The target is a bacterial spermidine N(1)-acetyltransferase, an enzyme that transfers an acetyl group to the polyamine spermidine. The site is formed by several helices, a little strand and the loops around them, and the binder is a 73-residue minibinder. All structures and binding effects described here are computed predictions, not measurements.

Target sequence: MYTIKFIEGEKIYLRPYAESDLDLVQCGKNDPLVRETLFLAFPQTLEQVRAEMNSWSTTRETVLFTICSREKDKPVGQTAFVRIDLVSRAAVFYLALYDSGEWSRGYGGEATRMMIDYGFNILNLNRIQLHVSCENEHAVSAYKKAGYSIEGTLRQAMYHHDRYVDFYVMGILREEYYRRG

Starting binder sequence: SDDRLDDEARRILNFGLFFFIFFDPDGENAREDFRRAYAEFMRAFDSNEAARNNPLFRRVRDLFLALYDELFR

The two are predicted to dock like this:
């Protein structure tokens, strides 16, 4: 039985979402540890997750991938471009590693780099952006290493642990991507 | 004591979580990067009673302990 590998990396590959991924997504979105990385406050039923995955899979404004470990040949997370704007050639980058047992394997950084490459080389985007908590020093550092720059601050963007936190808007431009390499 | 996390503990919790999202054990400075992150997290864990009583902080501590055994065994 062949596994679809739409984009192949060193440690991971990216493929379209499949119904068999549903349990991973639901478990991750309800896992207290994973929820801290995604700022998820509400319980998610299987049907709510299925509806969300169907919505993302059927809109032209989203490109959704399941992240799979090459070593174990199993799904570990998701990455996506959301809010794709075909006129402006821009999108918002999304990353989630739902299986915390597969953290610390380099998958987050590799997925980030693969999506930058895909966005500029295949989708012909001009701009990719993301939103990250200002308190998330390691994520900010990792995104800077990948080529993103801080562009602004969304004040009091999220409620988390009894207070509001600011988020950075980070972006990378096509010109910057090709200049770096 | 109060189980509520102060700002410093929240920062360290988020640091620990996203360290694991992006950490590559095969990276050039992996062991040095890990030792630094480990020391910073455990210092906060040792010095903050609310952090020690927080289940999420304990899960992150367990992740650091498991990775330590993996890298230095």
């Amino acid at each position: 039985m062949y596994t679809i590998k739409f984009i192949e990396g060193e440690k991971i590959y990216l493929r379209p979402y499949a119904e068999s991924d549903l349990d991973l997504v639901q478990c991750g979105k309800n896992d207290p540890l994973v929820r801290e990385t995604l700022f998820l406050a509400f319980p998610q039923t299987l049907e709510q997750v299925r509806a969300e995955m169907n919505s993302w899979s059927t809109t032209r404004e989203t490109v959704l991938f399941t992240i799979c470990s090459r070593e174990k040949d199993k799904p570990v997370g998701q990455t996506a471009f959301v809010r794709i704007d075909l006129v402006s050639r821009a999108a918002v980058f999304y990353l989630a590693l739902y299986d915390s047992g597969e953290w610390s394997r380099g998958y987050g950084g590799e997925a980030t780099r693969m999506m930058i490459d895909y966005g500029f080389n295949i989708l012909n985007l001009n701009r990719i952006q993301l939103h990250v908590s200002c308190e998330n020093e390691h994520a900010v550092s990792a995104y800077k290493k990948a080529g993103y720059s801080i562009e602004g601050t969304l004040r009091q963007a999220m409620y988390h642990h009894d207070r509001y936190v600011d988020f950075y808007v980070m972006g990378i431009l096509r010109e910057e991507y090709y200049r770096r390499g | 004591s109060d189980d509520r996390l102060d700002d410093e503990a929240r920062r360290i919790l988020n640091f620990g979580l996203f360290f694991f999202i992006f950490f590559d054990p095969d990276g050039e400075n992996a062991r040095e990067d890990f030792r630094r992150a480990y020391a910073e997290f455990m210092r906060a864990f040792d010095s903050n009673e609310a952090a020690r009583n927080n289940p999420l902080f304990r899960r992150v501590r367990d992740l650091f302990l498991a990775l330590y055994d993996e890298l230095f065994r």

The binder's first helix lays F15 and the nonpolar stretch from L17 to F22 against the target. The following loop, F23 to D26, meets target residues S104 to G106 and K11. The binder's fourth helix adds L56, R59, L63, L67 and E70, which touch the target around D31 to E36 and W103 to R105. Each trial modifies the working design, the best so far, which at first is the starting binder.

## Trial 1: F19I and F22H

With F19I and F22H together, the binder is predicted to bind far worse. In the working design, F19 rests on target H138, and F22 sits among target L95, G108, A139, A142 and Y143, a largely nonpolar pocket. The variant cannot be placed on the target with confidence, so there are no new contacts to compare. Burying a polar histidine in that pocket could be costly, as could losing the ring against H138, but the effects cannot be separated. Neither replacement is kept.

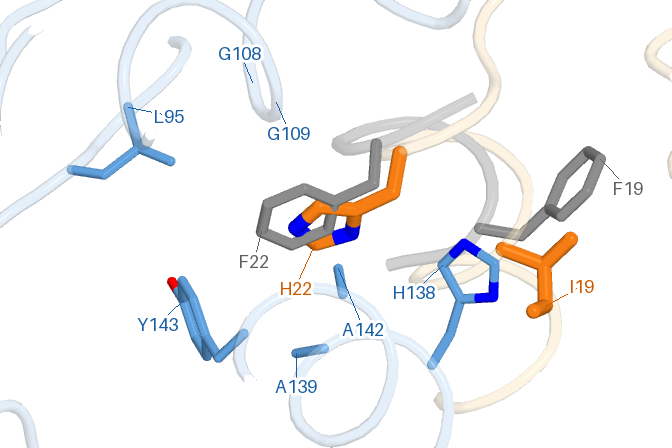
F22H and F19I, laid onto the earlier design's pose, are shown with target L95, H138, A139 and Y143, with old side chains in gray, new ones in orange and target residues in blue. These views use one predicted model apiece and draw its polar contacts as dashes; the description keeps to bonds found in a majority of the models.

## Trial 2: F20Y and E70D

The pair F20Y and E70D is predicted to bind worse. On the first helix, Y20 keeps phenylalanine's packing against target W103 and S104 and its backbone link to S104, and adds another hydrogen bond from its backbone to that serine. On the fourth helix, E70 forms a salt bridge with target R105, whereas the shorter D70 has no lasting contact. Binder I21 also loses its hold on target L97 and G108. The broken salt bridge is a plausible cause, though the tyrosine may contribute. The working design stands.

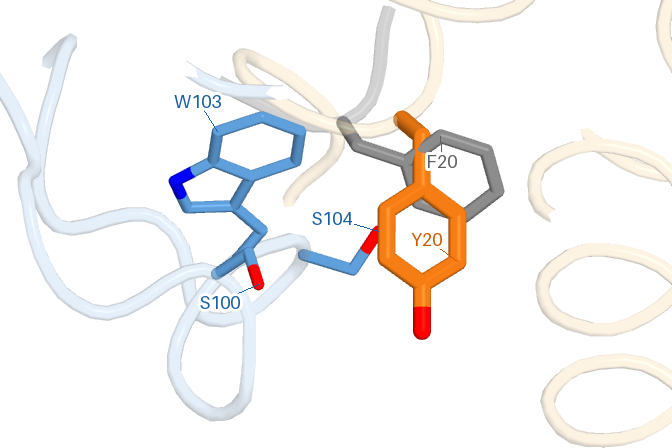
F20Y is shown with target S100, W103 and S104.

## Trial 3: F22W

F22W leaves predicted binding about the same. Tryptophan keeps all of phenylalanine's partners in the pocket, and its larger ring system also reaches target G109 and H138. Meanwhile binder D7 and R11 lose their salt bridges to target R163 and E137, and binder I21 comes away from target L97. The pocket appears to have room for a bigger aromatic group, with the gains perhaps offset by those losses. F22 stays.

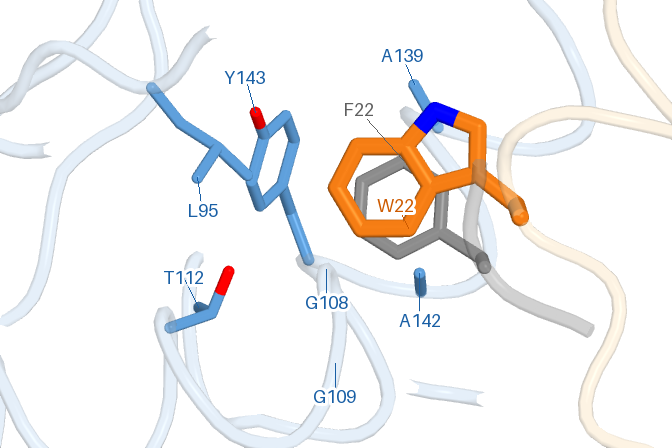
F22W is shown with target L95, G108, G109, A139, A142 and Y143.

## Trial 4: I21L and F22Y

Combining I21L with F22Y gives a design predicted to bind worse. L21 still touches target L97 and W103 and adds T37, but lacks the backbone hydrogen bond that I21 makes to G108. Y22 hydrogen-bonds to target Y143 and lies against H138 and A139, giving up L95, G108 and A142. One reading is that the hydroxyl draws the ring away from its nonpolar seat, though the leucine could also shift the helix. Both replacements are dropped.

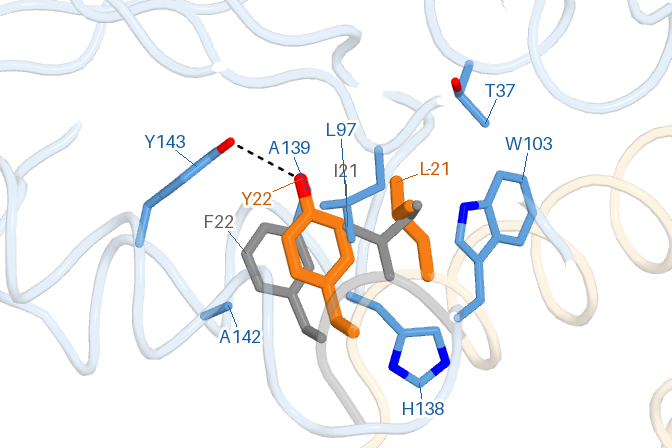
F22Y and I21L are shown with target T37, L97, W103, H138, A139 and Y143.

## Trial 5: F20L

The F20L variant is predicted to bind better. Leucine gives up the ring's packing on target W103 and S104, keeps the backbone-to-backbone hydrogen bond with S104, and adds another from its backbone to that residue. That extra bond also appears in trials 2 to 4, which bring no gain, and binder R11 and I21 lose contacts here, so the contacts do not readily explain the result. A smaller side chain may simply fit more easily beside W103. F20L enters the working design.

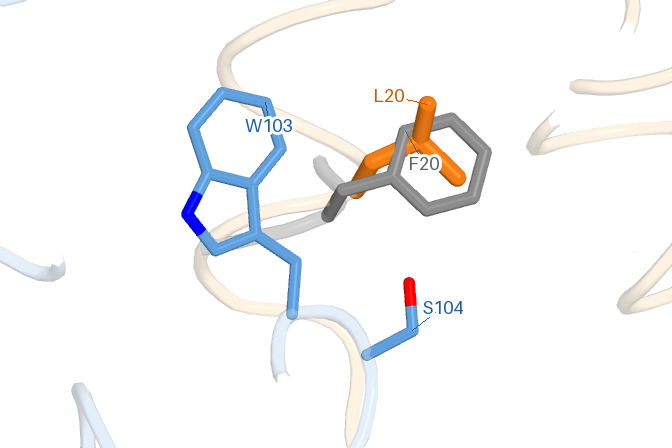
F20L is shown with target W103 and S104.

## Trial 6: R10Q

Predicted binding hardly changes with R10Q. In the working design, R10 on the first helix forms a salt bridge with target D162 but also lies against target R163, which carries the same positive charge. Neutral glutamine loses both the attraction and the repulsion, and rests on target H161 instead. The two changes may roughly cancel. R10 is retained.

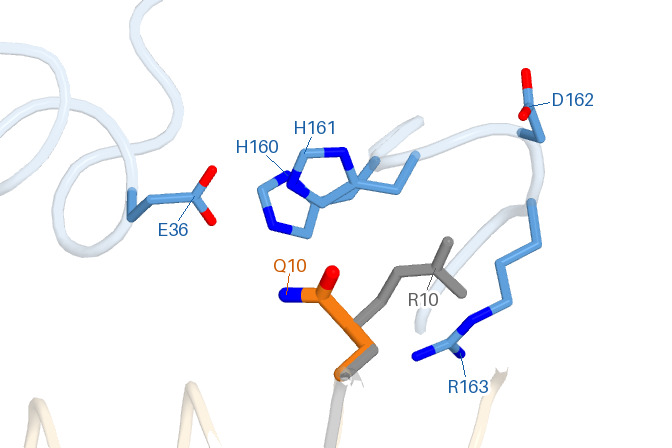
R10Q is shown with target H161, D162 and R163.

## Trial 7: R10T

R10T is likewise predicted to bind about as well as the working design. The short threonine gives up arginine's charged interactions and only grazes target H161 and R163. Since even glutamine's packing can go without a clear cost, this edge of the interface seems to contribute little. The replacement is not adopted.

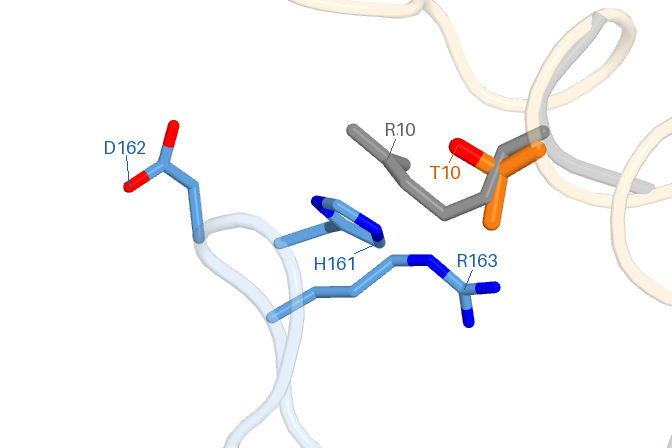
R10T is shown with target H161, D162 and R163.

## Trial 8: I21V and F22W

Together, I21V and F22W are predicted to bind better. I21 touches target T37 and W103 in the working design, and the smaller V21 keeps only W103. W22 again fills the pocket and extends to target G109 and H138. Binder F15 gains contact with target E137, while binder R10 moves off target R163 and binder R4 loses a salt bridge to target D162.

F22W alone makes no clear difference in trial 3, but that design still has F20. Valine may give the tryptophan room to settle, L20 may do so, or valine may help by itself. No variant distinguishes these possibilities. Both replacements join F20L in the working design.

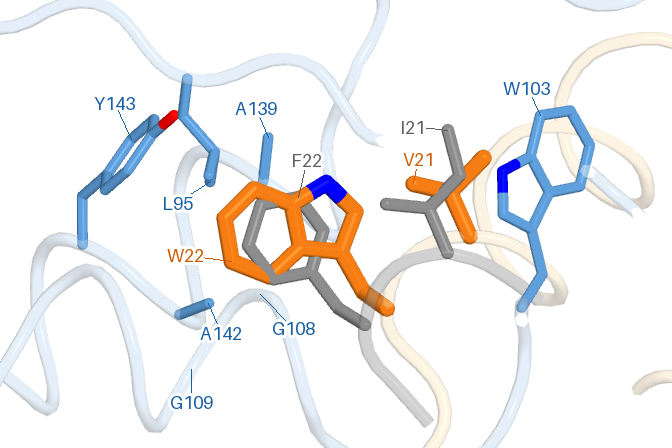
F22W and I21V are shown with target L95, W103, G108, G109, A139, A142 and Y143.

## Trial 9: R10Q and F15D

R10Q with F15D has no clear effect on predicted binding. R10 by now only brushes target H161, and Q10 makes no persistent contact. On the same helix, F15 lies against target E137 and H138. Aspartate keeps touching H138 and hydrogen-bonds to it, but brings a negative charge close to E137. The new bond may offset that repulsion, and an aromatic ring does not seem essential here. The working design is unchanged.

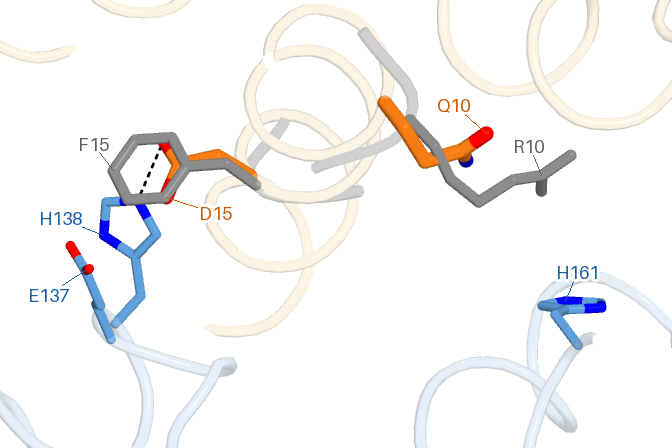
F15D and R10Q are shown with target E137, H138 and H161.

## Trial 10: F23S and L63M

The design carrying F23S and L63M is predicted to bind worse. In the loop, S23 preserves the backbone hydrogen bonds to target R105 and G106, but trades phenylalanine's packing on target S104 for a hydrogen bond. On the fourth helix, M63 contacts target W103 just as leucine does. The visible change is at position 23, suggesting that a small polar group is a poor substitute for nonpolar bulk there, though methionine cannot be ruled out. Neither is carried forward.

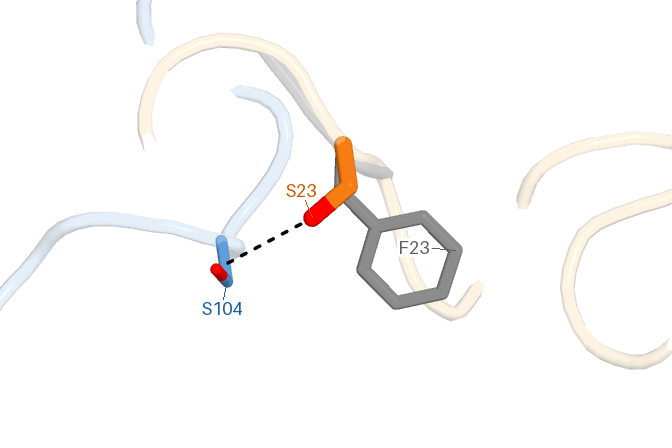
F23S is shown with target S104.

## Trial 11: R10Q and F18N

Binding is predicted to stay about level with R10Q and F18N. Q10 now rests on target H161 and hydrogen-bonds to it. F18, on the first helix, lies against target T37 and N136; asparagine loses T37 but stays on N136 and adds a hydrogen bond, a natural pairing of amides. Binder F15 and L17 lose contact with target E137 and T37, respectively. Polar bonds may be making up for lost packing, and the working design stays as it is.

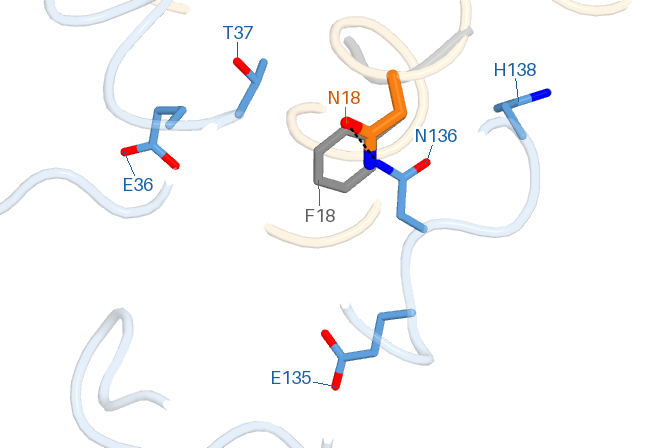
F18N is shown with target T37, N136 and H138.

## Trial 12: F18T and L63S

F18T and L63S also yield about the same predicted binding. T18 leaves target T37 and sits against N136 and H138, while S63 no longer holds leucine's contact with target W103. Binder N14 gains a hydrogen bond to the backbone of target E135, which could compensate in part. Neither large side chain appears indispensable, and this tolerance at position 63 points further toward F23S as the cause in trial 10. The pair is set aside.

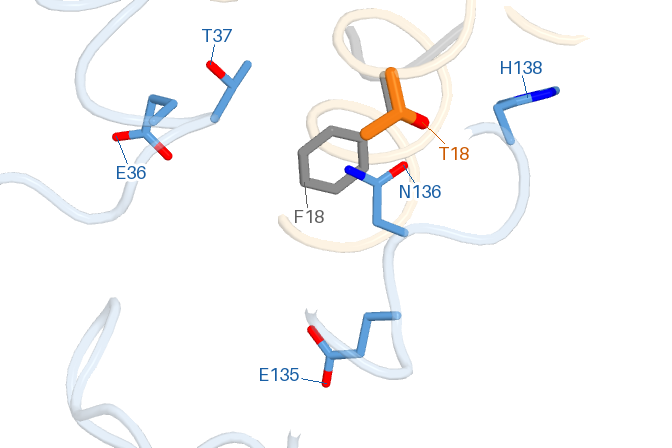
F18T is shown with target T37, E135, N136 and H138.

## Trial 13: F23L

With F23L, the binder is predicted to bind much as before. Leucine reproduces both the packing on target S104 and the backbone hydrogen bonds to target R105 and G106. Taken with trial 10, this suggests that position 23 benefits from a sizeable nonpolar side chain, which need not be aromatic. F23 remains.

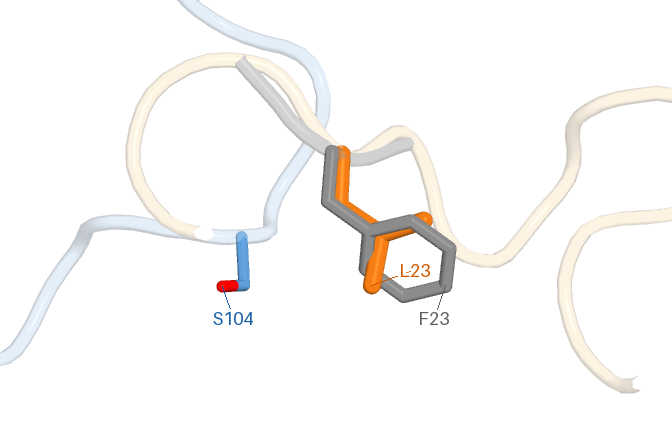
F23L is shown with target S104.

## Trial 14: R10H and R59I

Introducing R10H and R59I gives a binder predicted to bind worse. H10 rests on target H161, a modest change at a position that has tolerated other residues. R59, on the fourth helix, forms a salt bridge with target D31, hydrogen-bonds to S100 and lies against L33. Isoleucine keeps only the contact with L33, and binder L56 and L63 lose their contacts with target L33 and W103, respectively. Arginine's polar links probably help seat this helix, although R59I is not tested alone. Both replacements are discarded.

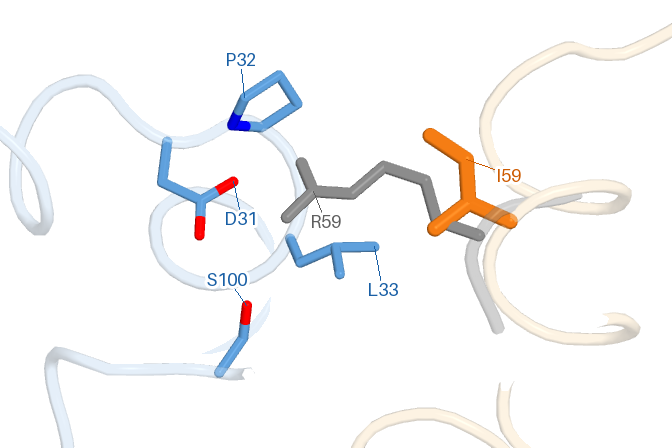
R59I is shown with target D31, P32, L33 and S100.

## Trial 15: L20I

L20I makes no clear difference to predicted binding. Isoleucine keeps leucine's backbone hydrogen bonds to target S104 and adds contact with target W103. That packing brings no evident gain, consistent with a position suited by a medium-sized aliphatic side chain of either shape. L20 is kept.

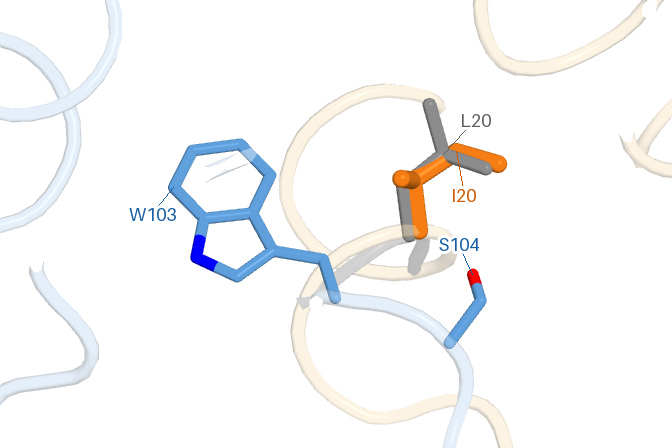
L20I is shown with target W103 and S104.

## The final design

The best design overall is the one from trial 8, carrying F20L, I21V and F22W. It is predicted to bind better than the starting binder, and its interface is modelled with confidence.

Final binder sequence: SDDRLDDEARRILNFGLFFLVWFDPDGENAREDFRRAYAEFMRAFDSNEAARNNPLFRRVRDLFLALYDELFR

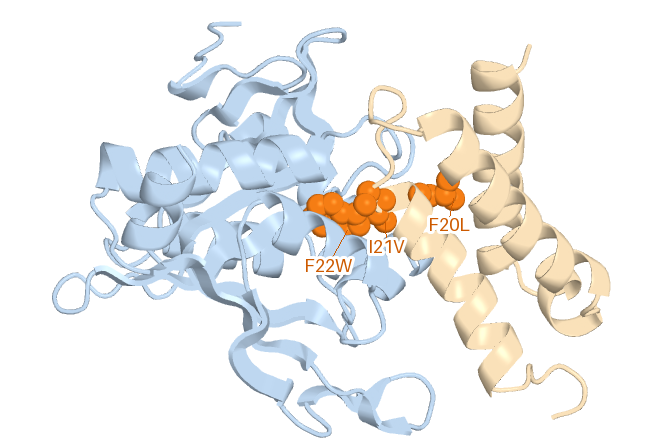
The whole final complex is shown with the target in pale blue, the binder in pale orange and the side chains that differ from the start as orange spheres.

## What this target wants

The predictions favor a large, mostly nonpolar aromatic side chain at binder position 22, filling the pocket of target L95, G108, A139, A142 and Y143. Tryptophan does best in the company of L20 and V21. Beside target W103 and S104, position 20 favors leucine or isoleucine, with its backbone bonded to S104. Position 23 suits phenylalanine or leucine, covering S104 while its backbone bonds to target R105 and G106.

Around this core, the predictions favor keeping binder R59 against target D31 and S100, and binder E70 within reach of target R105. Binder L17 on target L33, E36 and W103, and the salt bridges from binder D24 and D26 to target K11, are present in both the starting and final designs but go untested. Binder positions 10, 15, 18 and 63 are more forgiving and accept polar residues.

The changes to avoid are histidine or tyrosine at binder position 22, serine at 23, and replacements that break the salt bridges at 59 or 70. Each is seen only alongside another replacement, so these cautions are inferences, and F19I, F20Y and I21L also remain under suspicion.